Changes to an antibody Fv against a bacterial KfrA domain

The starting design was an antibody Fv modelled against a bacterial KfrA N-terminal DNA-binding domain-containing protein. All structures were computational predictions, and each effect was judged from the modelled interface, never measured.

Target: MTSQRPTTLERAYQLAREGRCRTVSDIKQALSSEGYDRLQDALYGPKLSADLRKLCREHYVAASGEPAAE

Starting design: VH: EVQLQESGPSLVKPSQTLSLTCSVTGDSVTNHVWSWIRKFPGNKLEYMGYISVIGTIDYHPSLKSRISITRDTSKNQYYLQLNSVTTEDTATYYCARELYGYWGQGTSVTVSS VL: DIVLTQSPATLSVTPGDSVSLSCRASQSVSNYLHWYQQKSHESPRLLIKYASTSMSGIPSRFSGSGSGTDFTLSINSVETEDFGMYFCQQETVDSDTFGGGTKLEIK

The two are predicted to dock like this:
Amino acid sequence: MTSQRPTTLERAYQLAREGRCRTVSDIKQALSSEGYDRLQDALYGPKLSADLRKLCREHYVAASGEPAAE
Amino acid sequence: EVQLQESGPSLVKPSQTLSLTCSVTGDSVTNHVWSWIRKFPGNKLEYMGYISVIGTIDYHPSLKSRISITRDTSKNQYYLQLNSVTTEDTATYYCARELYGYWGQGTSVTVSS
Amino acid sequence: DIVLTQSPATLSVTPGDSVSLSCRASQSVSNYLHWYQQKSHESPRLLIKYASTSMSGIPSRFSGSGSGTDFTLSINSVETEDFGMYFCQQETVDSDTFGGGTKLEIK
């Protein structure tokens, strides 16, 4: 049985829960770096943004031991 | 293919609670934002509320005191309850998935004594 | 509460005409404005999302423009299947609203 790649929406929620993204913009950057495209179609809208912001606030953990990235 | 189907009574008496079910196939009710919308006689559409991926629920302010939206992930359904109905609640009720590219067929509900 | 005012209320045209339908918001909705078509006895059909993005399968004669408070749905060369109601809808976290609609009818 083959594992299927998560959809853009599913991956956005995974990223928010993993705690490495502080903002929705961070989620979009991570999605882009993972090869997802058409992000505005999948993540655009106030209701989805509110969910993702809430998850980011609840799960974000600043990276430790790493220099700050610009 | 994503499909939504509304079910529930077609006639409800004033002061009772209207309860509707949206059955979803082809997608999970935990994957998107799921909404209830109604169309009044005279072709006026009213957004009623939603339930989100993480279970956030929000309602149109005009309905907030008497509306409830819930879901059952094991049945892949979500629900509308509207308390204390009056004849003004007579409408066709739709369930829909954000970005509202997917709608049920609608169910006609009449509130009458 | 954001009021969407659609004009005209009724637009009578001959097939082949090009038309524009207006939707004006009482305060800025950025580009969170969507357009729907609804024919008799059917569910609404999403045509345009986020002011100008056409949904898959929508004929190219439909297009949307605008941002902020003033939005337009354009139909180039109206076809007989295009007659019906058109609604705009704004999207917020807690209070989506719909416009009152424009009826597109045969002249």

Numbering runs sequentially along each chain. Binder residues are marked VH or VL, and unmarked residues are the target's.

VH His32 rested against Leu9, while CDR-H2 covered Tyr13 and Leu55 and hydrogen-bonded to Asp51. Lys47 lay between the chains, against VH Val33 and VH Tyr50 and salt-bridged to VL Asp96. VL also met Tyr44 and Pro46, and VL Lys49 paired with Asp41. Each trial was compared with the template, the best design up to that point.

1. VL Glu91His replaced a CDR-L3 acid lying against Pro46. It was expected to make little difference, and the template stood. The histidine still met Pro46, although VL Tyr32 lost that contact and VL Thr92 lost its backbone hydrogen bond to Lys47.

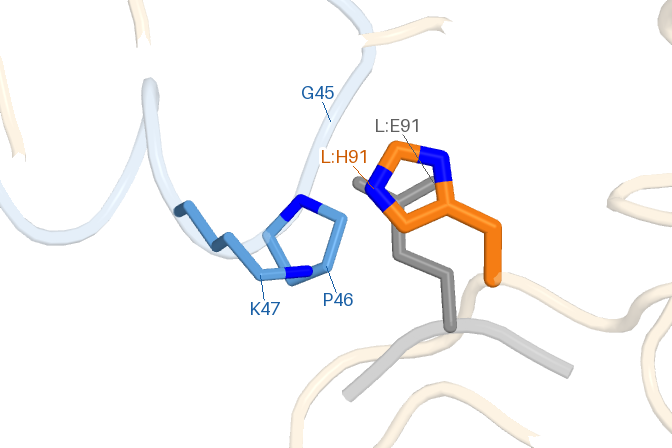
VL Glu91His beside Gly45, Pro46 and Lys47, with the old side chain gray, the new one orange and target residues blue. Only one of the repeated predictions is pictured each time, with dashes for its possible hydrogen bonds; a bond that most other predictions lack is treated as absent in the text.

2. VH Asn31Met and VH Glu98Thr altered a CDR-H1 residue that grazed Leu9 and Glu10 and a CDR-H3 residue that grazed Lys47 and Leu48. The pair was expected to help and entered the template. The methionine lay across Leu9, Glu10 and Tyr13, while the threonine made no lasting contact. A flexible, nonpolar side chain plausibly suited that helix face, though the trial did not separate the two changes.

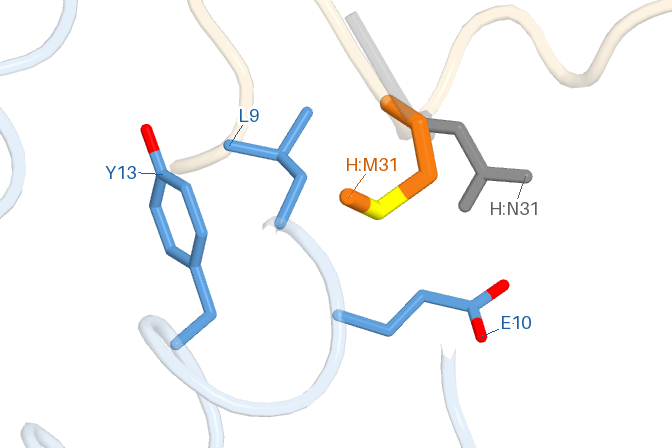
VH Asn31Met with Leu9, Glu10 and Tyr13.

3. VH Tyr50Gln removed a CDR-H2 ring from beside Lys47, and VL Tyr32Phe trimmed a CDR-L1 residue that brushed Tyr44. Together they were expected to hurt and were dropped. The glutamine still met Lys47, as VL Glu91 now did, and the phenylalanine settled against Tyr44 and Pro46. However, VH Ile54 lost its backbone hydrogen bond to Asp51, suggesting that CDR-H2 sat less well.

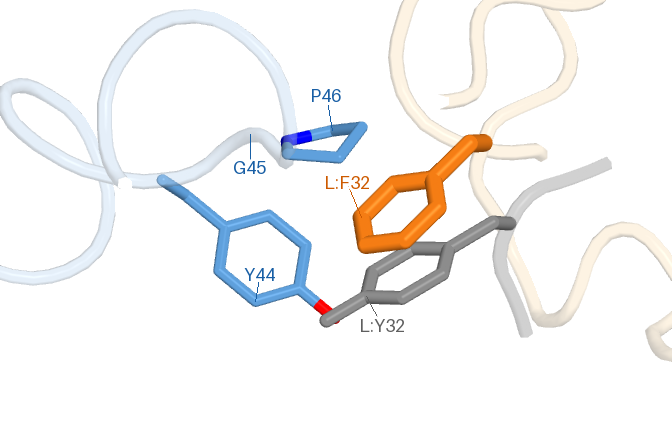
VL Tyr32Phe with Tyr44, Gly45 and Pro46.

4. This trial combined VH Ser52His, VL Tyr50Arg and VL Thr92Ile. The serine had hydrogen-bonded to Asp51, the tyrosine had skimmed Tyr44 and Gly45, and the threonine's backbone had bonded to Lys47. The set was expected to hurt, so the template stayed. The histidine kept a bond to Asp51 and met Lys47, and the arginine reached Asp41 and the Gln40 backbone. The isoleucine only brushed Pro46. The lost Lys47 bond or crowding near Asp51 may have outweighed the gains.

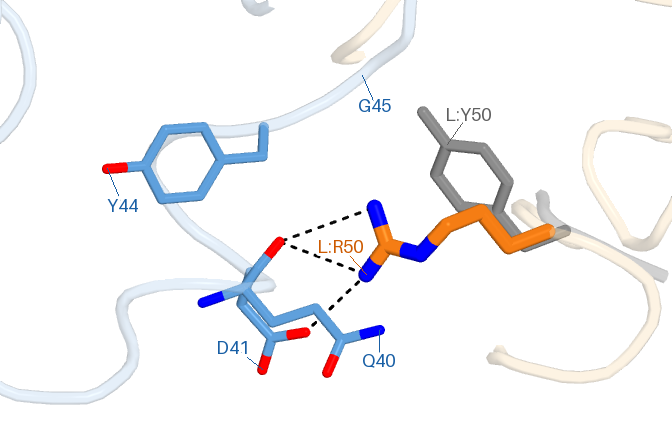
VL Tyr50Arg with Gln40, Asp41, Tyr44 and Gly45.

5. VH Val53Ile enlarged a CDR-H2 residue that touched Tyr13 and bonded through its backbone to Asp51. One extra carbon was expected to hurt, and the valine was retained. The isoleucine reached Leu9 as well as Tyr13, but the backbone bond disappeared. The added bulk probably nudged the loop away from the aspartate.

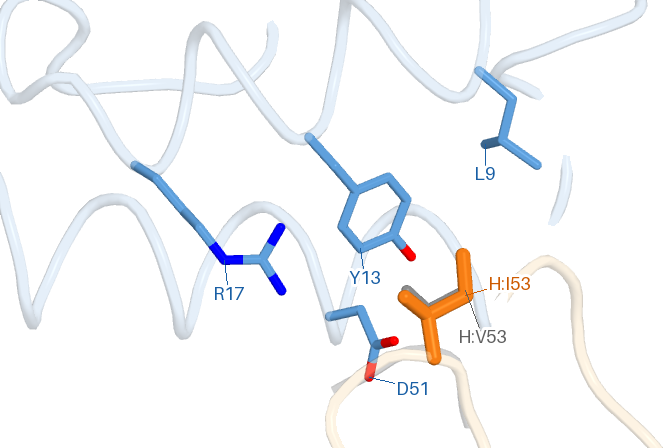
VH Val53Ile among Leu9, Tyr13, Arg17 and Asp51.

6. VH Val33Pro altered a CDR-H1 neighbour of Lys47, and VL Tyr50Ile replaced the ring skimming Tyr44 and Gly45. Expected to hurt, the pair was set aside. The isoleucine and VH Leu99 both met Tyr44, but the proline held no contact. Losing part of the wall around Lys47, or stiffening the loop, could have been responsible.

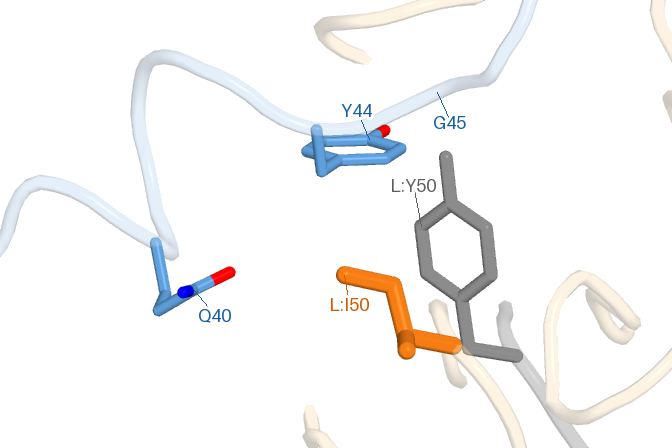
VL Tyr50Ile with Gln40, Tyr44 and Gly45.

7. VH Met31Gly removed the side chain spanning Leu9, Glu10 and Tyr13. This was expected to hurt, and the methionine stayed. Glycine hardly reached Leu9, and neighbouring VH His32 lost its contact there too. As a lone change, it supported the value of covering this nonpolar patch.

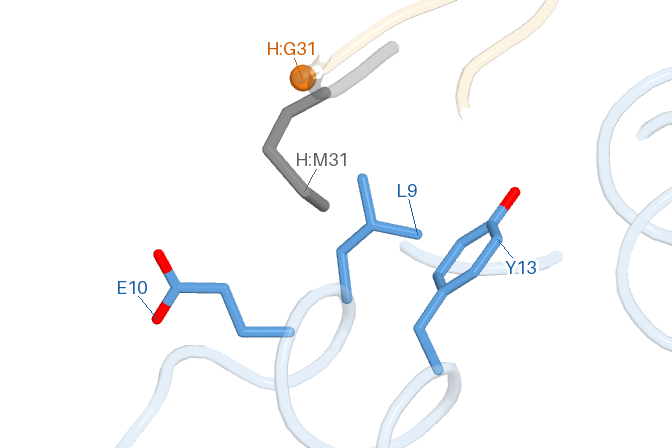
VH Met31Gly with Leu9, Glu10 and Tyr13.

8. VH Leu99Asp put an acid at a CDR-H3 position with no persistent target contact. It was expected to help and was carried forward. The aspartate made no persistent contact either, so direct contacts did not explain the gain.

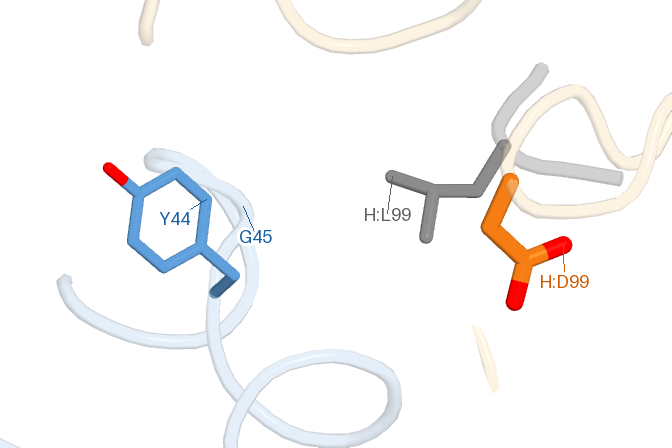
VH Leu99Asp near Tyr44 and Gly45.

9. VH Thr56Val altered a CDR-H2 residue at the fringe of Asp51, and VH Thr98Asp one that stood clear of the target. The pair was expected to be about neutral and was not kept. The valine remained peripheral, the aspartate salt-bridged to Lys47, and framework VH Tyr47 also met that lysine. Meanwhile VL Asn31, VL Tyr32 and VL Tyr50 all let go of Tyr44, perhaps cancelling the gain.

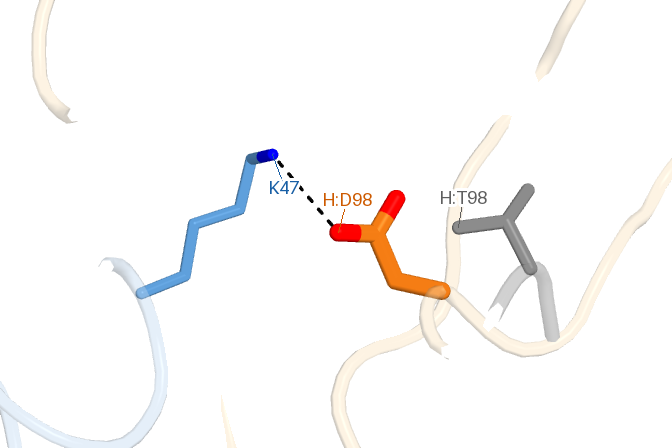
VH Thr98Asp with Lys47.

10. VH Met31Gly, VH Tyr50Phe and VH Thr98Asp were combined. The methionine had covered Leu9, Glu10 and Tyr13, the tyrosine had flanked Lys47, and the threonine had been free. The combination was expected to hurt badly and was discarded. The phenylalanine stayed against Lys47 and the aspartate paired with it, but the glycine only grazed the helix and the same three VL contacts with Tyr44 vanished. Weakening two patches at once probably cost more than a salt bridge could repay.

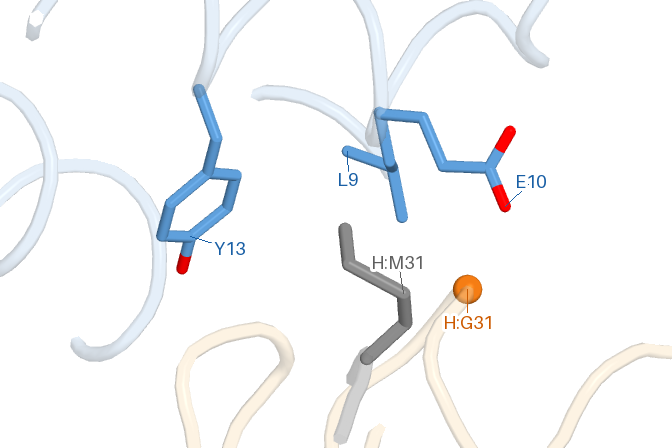
VH Met31Gly beside Leu9, Glu10 and Tyr13.

11. VH Tyr50Phe and VH Tyr100Phe each removed a hydroxyl, one from the ring against Lys47 and one from a CDR-H3 ring just reaching Asp41. These modest changes were expected to hurt, and neither was adopted. VH Phe50 kept its contact, VH Phe100 had none, and VL Asn31 and VL Tyr32 lost Tyr44. Either hydroxyl might have helped position the loops.

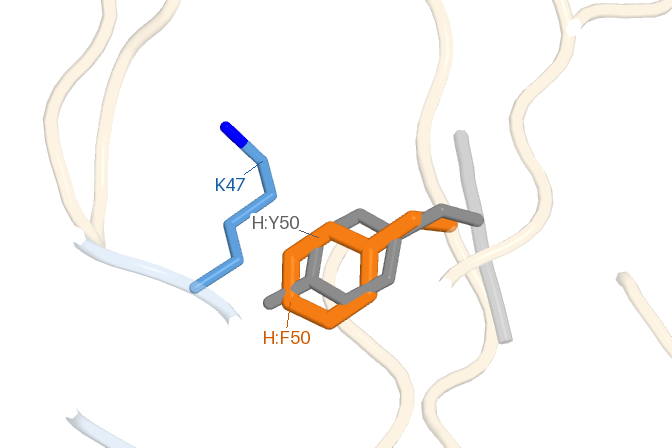
VH Tyr50Phe with Lys47.

12. VH His32Ser shortened a residue resting on Leu9, and VH Ser52Pro replaced a hydrogen-bond partner of Asp51. The pair was expected to hurt severely and was rejected. No reliable complex emerged from which to read contacts. Proline lacks serine's hydroxyl and could have distorted CDR-H2, but the loss of the histidine might also have mattered.

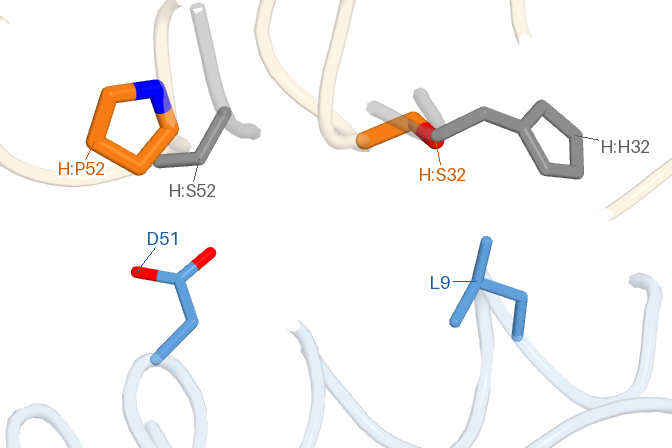
VH His32Ser and VH Ser52Pro with Leu9 and Asp51.

13. VH Thr56Val and VH Thr98Asp returned with VL Ser54Leu in CDR-L2. Of the old residues, only VH Thr56 touched the target, lightly, at Asp51. Little net effect was expected, and the template was unchanged. The valine stayed marginal, the leucine stayed clear, and the aspartate again paired with Lys47. Tyr44 lost its three VL partners but gained hydrogen bonds to VH His32 and the VH Val33 backbone, apparently an even trade.

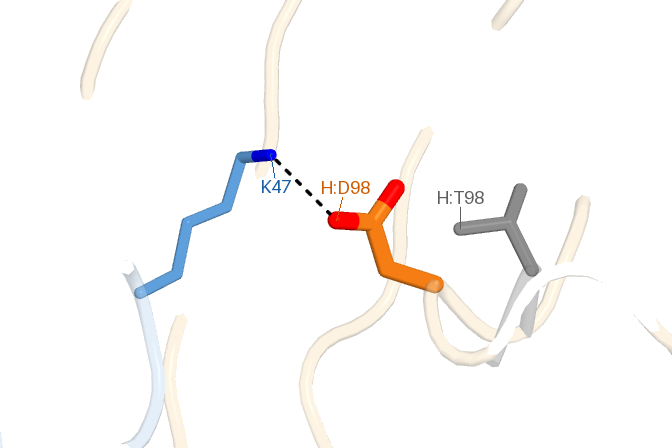
VH Thr98Asp beside Lys47.

14. VH Thr56Val was tried alone, removing a hydroxyl at the edge of Asp51. It was expected neither to help nor to hurt, so the threonine remained. The similarly shaped valine brushed Asp51 and Lys54, suggesting that the hydroxyl contributed little in this template.

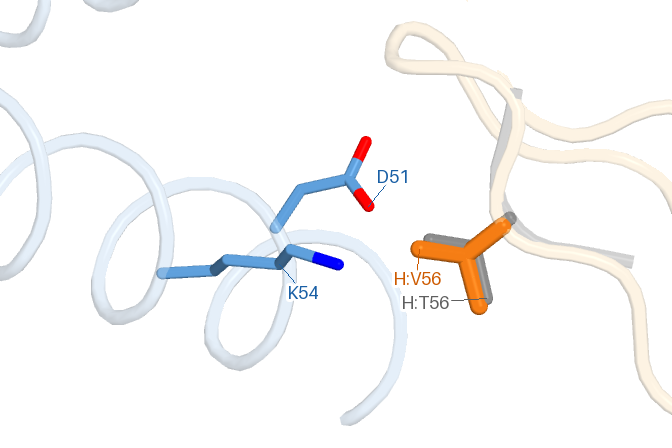
VH Thr56Val with Asp51 and Lys54.

15. VH Tyr50Asp and VL Asp96Glu altered the ring and the acid holding Lys47, while VH Val53Tyr enlarged the residue by Tyr13 and Asp51. The three were expected to hurt greatly and were abandoned. The binder could not be placed with confidence. Since even isoleucine had been unfavourable at VH 53, tyrosine may have been too bulky, though the other changes could have shared the blame.

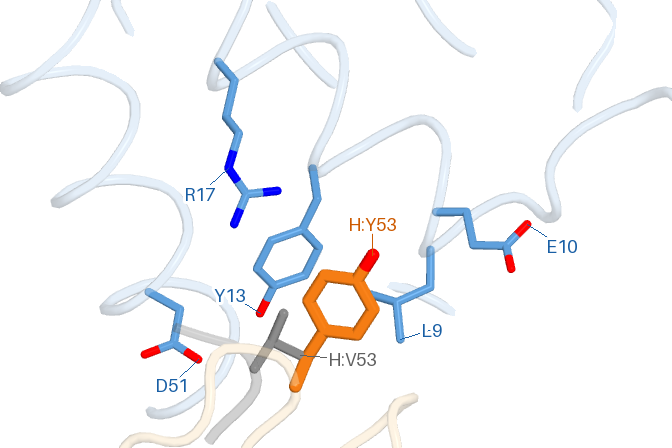
VH Val53Tyr with Leu9, Glu10, Tyr13, Arg17 and Asp51.

16. VH Tyr50Lys replaced the ring beside Lys47, and VL Glu91Leu removed an acid that by now met Pro46 and paired with Lys47. VH Ile54Val shortened a residue spanning Tyr13, Asp51, Lys54 and Leu55. This set was expected to hurt heavily, and the template held. Again the predicted placement was unreliable. Adding positive charge near Lys47 while removing negative charge plausibly repelled it, and valine offered less surface to the helices.

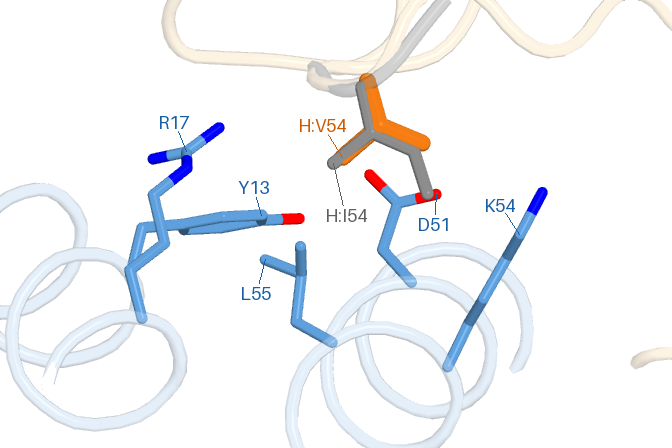
VH Ile54Val, overlaid on the template's pose, with Tyr13, Arg17, Asp51, Lys54 and Leu55.

17. VH Thr98Asp and VH Asp99Leu altered two CDR-H3 residues without lasting contacts, and VL Tyr32Ser removed a ring lying against Tyr44 and Pro46. The combination was expected to help and became the template. The serine stood clear, while both new VH residues met Tyr44, the aspartate through a backbone hydrogen bond as well. VH His32 and the VH Val33 backbone also bonded to Tyr44, and VH Tyr47 met Lys47. VL Asn31 and VL Thr92 lost their bonds to Tyr44 and Lys47, respectively. Tyr44 seemed to find a better seat against VH, which might explain why leucine was acceptable again after trial 8. No single change could be credited.

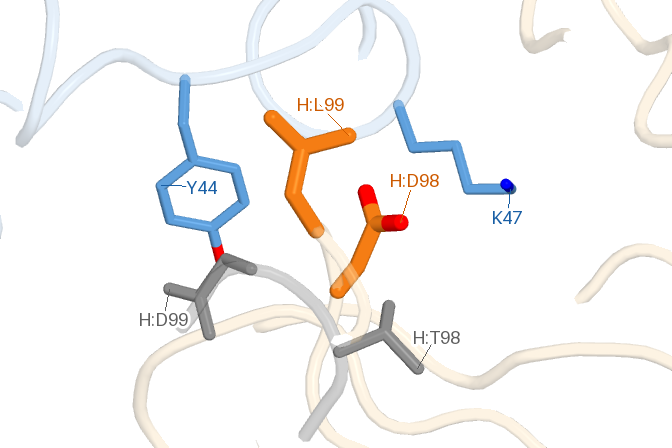
VH Thr98Asp and VH Asp99Leu with Tyr44 and Lys47.

18. VH His32Phe and VH Asp98Glu altered two hydrogen-bond partners of Tyr44, the first also touching Leu9, and VL Asp96Thr removed a salt bridge to Lys47. They were expected to hurt and were not retained. The phenylalanine kept only Leu9, the glutamate shifted to Gly45 and Lys47, and both the threonine and the VL Thr92 backbone hydrogen-bonded to Lys47. VH Val33 and VL Tyr50 also lost their bonds to Tyr44. Dismantling that network and a charge pair was the likely cost.

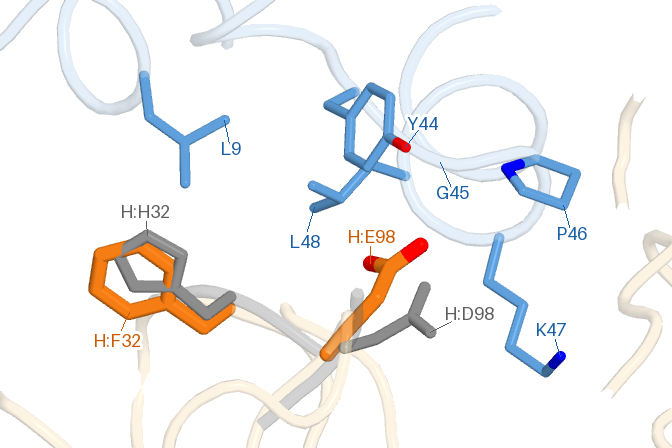
VH Asp98Glu and VH His32Phe with Leu9, Tyr44, Gly45, Pro46, Lys47 and Leu48.

The best design came from trial 17. It had a confidently modelled interface and was predicted to be far better than the start, from which it differed by VH Asn31Met, VH Glu98Asp and VL Tyr32Ser.

Final design: VH: EVQLQESGPSLVKPSQTLSLTCSVTGDSVTMHVWSWIRKFPGNKLEYMGYISVIGTIDYHPSLKSRISITRDTSKNQYYLQLNSVTTEDTATYYCARDLYGYWGQGTSVTVSS VL: DIVLTQSPATLSVTPGDSVSLSCRASQSVSNSLHWYQQKSHESPRLLIKYASTSMSGIPSRFSGSGSGTDFTLSINSVETEDFGMYFCQQETVDSDTFGGGTKLEIK

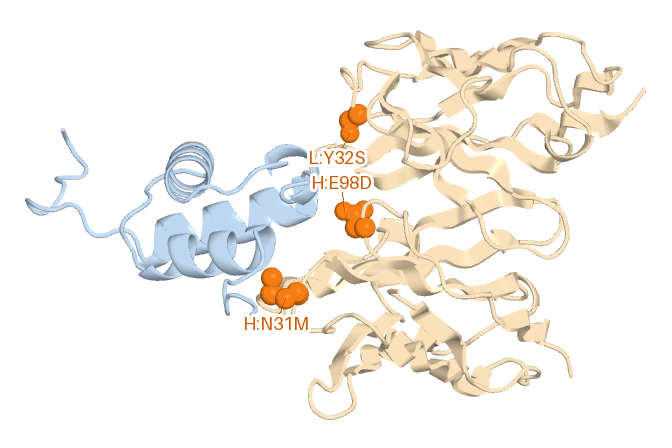
The final complex, with the target pale blue, the binder pale orange and side chains differing from the start as orange spheres.

The predictions favoured a long nonpolar side chain at VH 31 over Leu9 and Tyr13, and a compact CDR-H2, with VH Ser52 and the backbones of VH Val53 and VH Ile54 bonding to Asp51. Around Lys47 they favoured VH Val33, VH Tyr50 and the acids VL Glu91 and VL Asp96, although histidine was tolerated at VL 91 early on. The best design held Tyr44 with hydrogen bonds from VH His32, VH Val33, VH Asp98 and VL Tyr50, with VH Leu99 alongside and a small residue at VL 32. VH 56 accepted threonine or valine.

The predictions disfavoured glycine at VH 31 and extra bulk at VH 53. Prolines at VH 33 or VH 52 and replacements of VH Tyr50 also fared poorly, though only ever tested with other changes. New contacts generally brought no predicted gain when existing holds on Asp51, Lys47 or Tyr44 were given up without adequate replacement.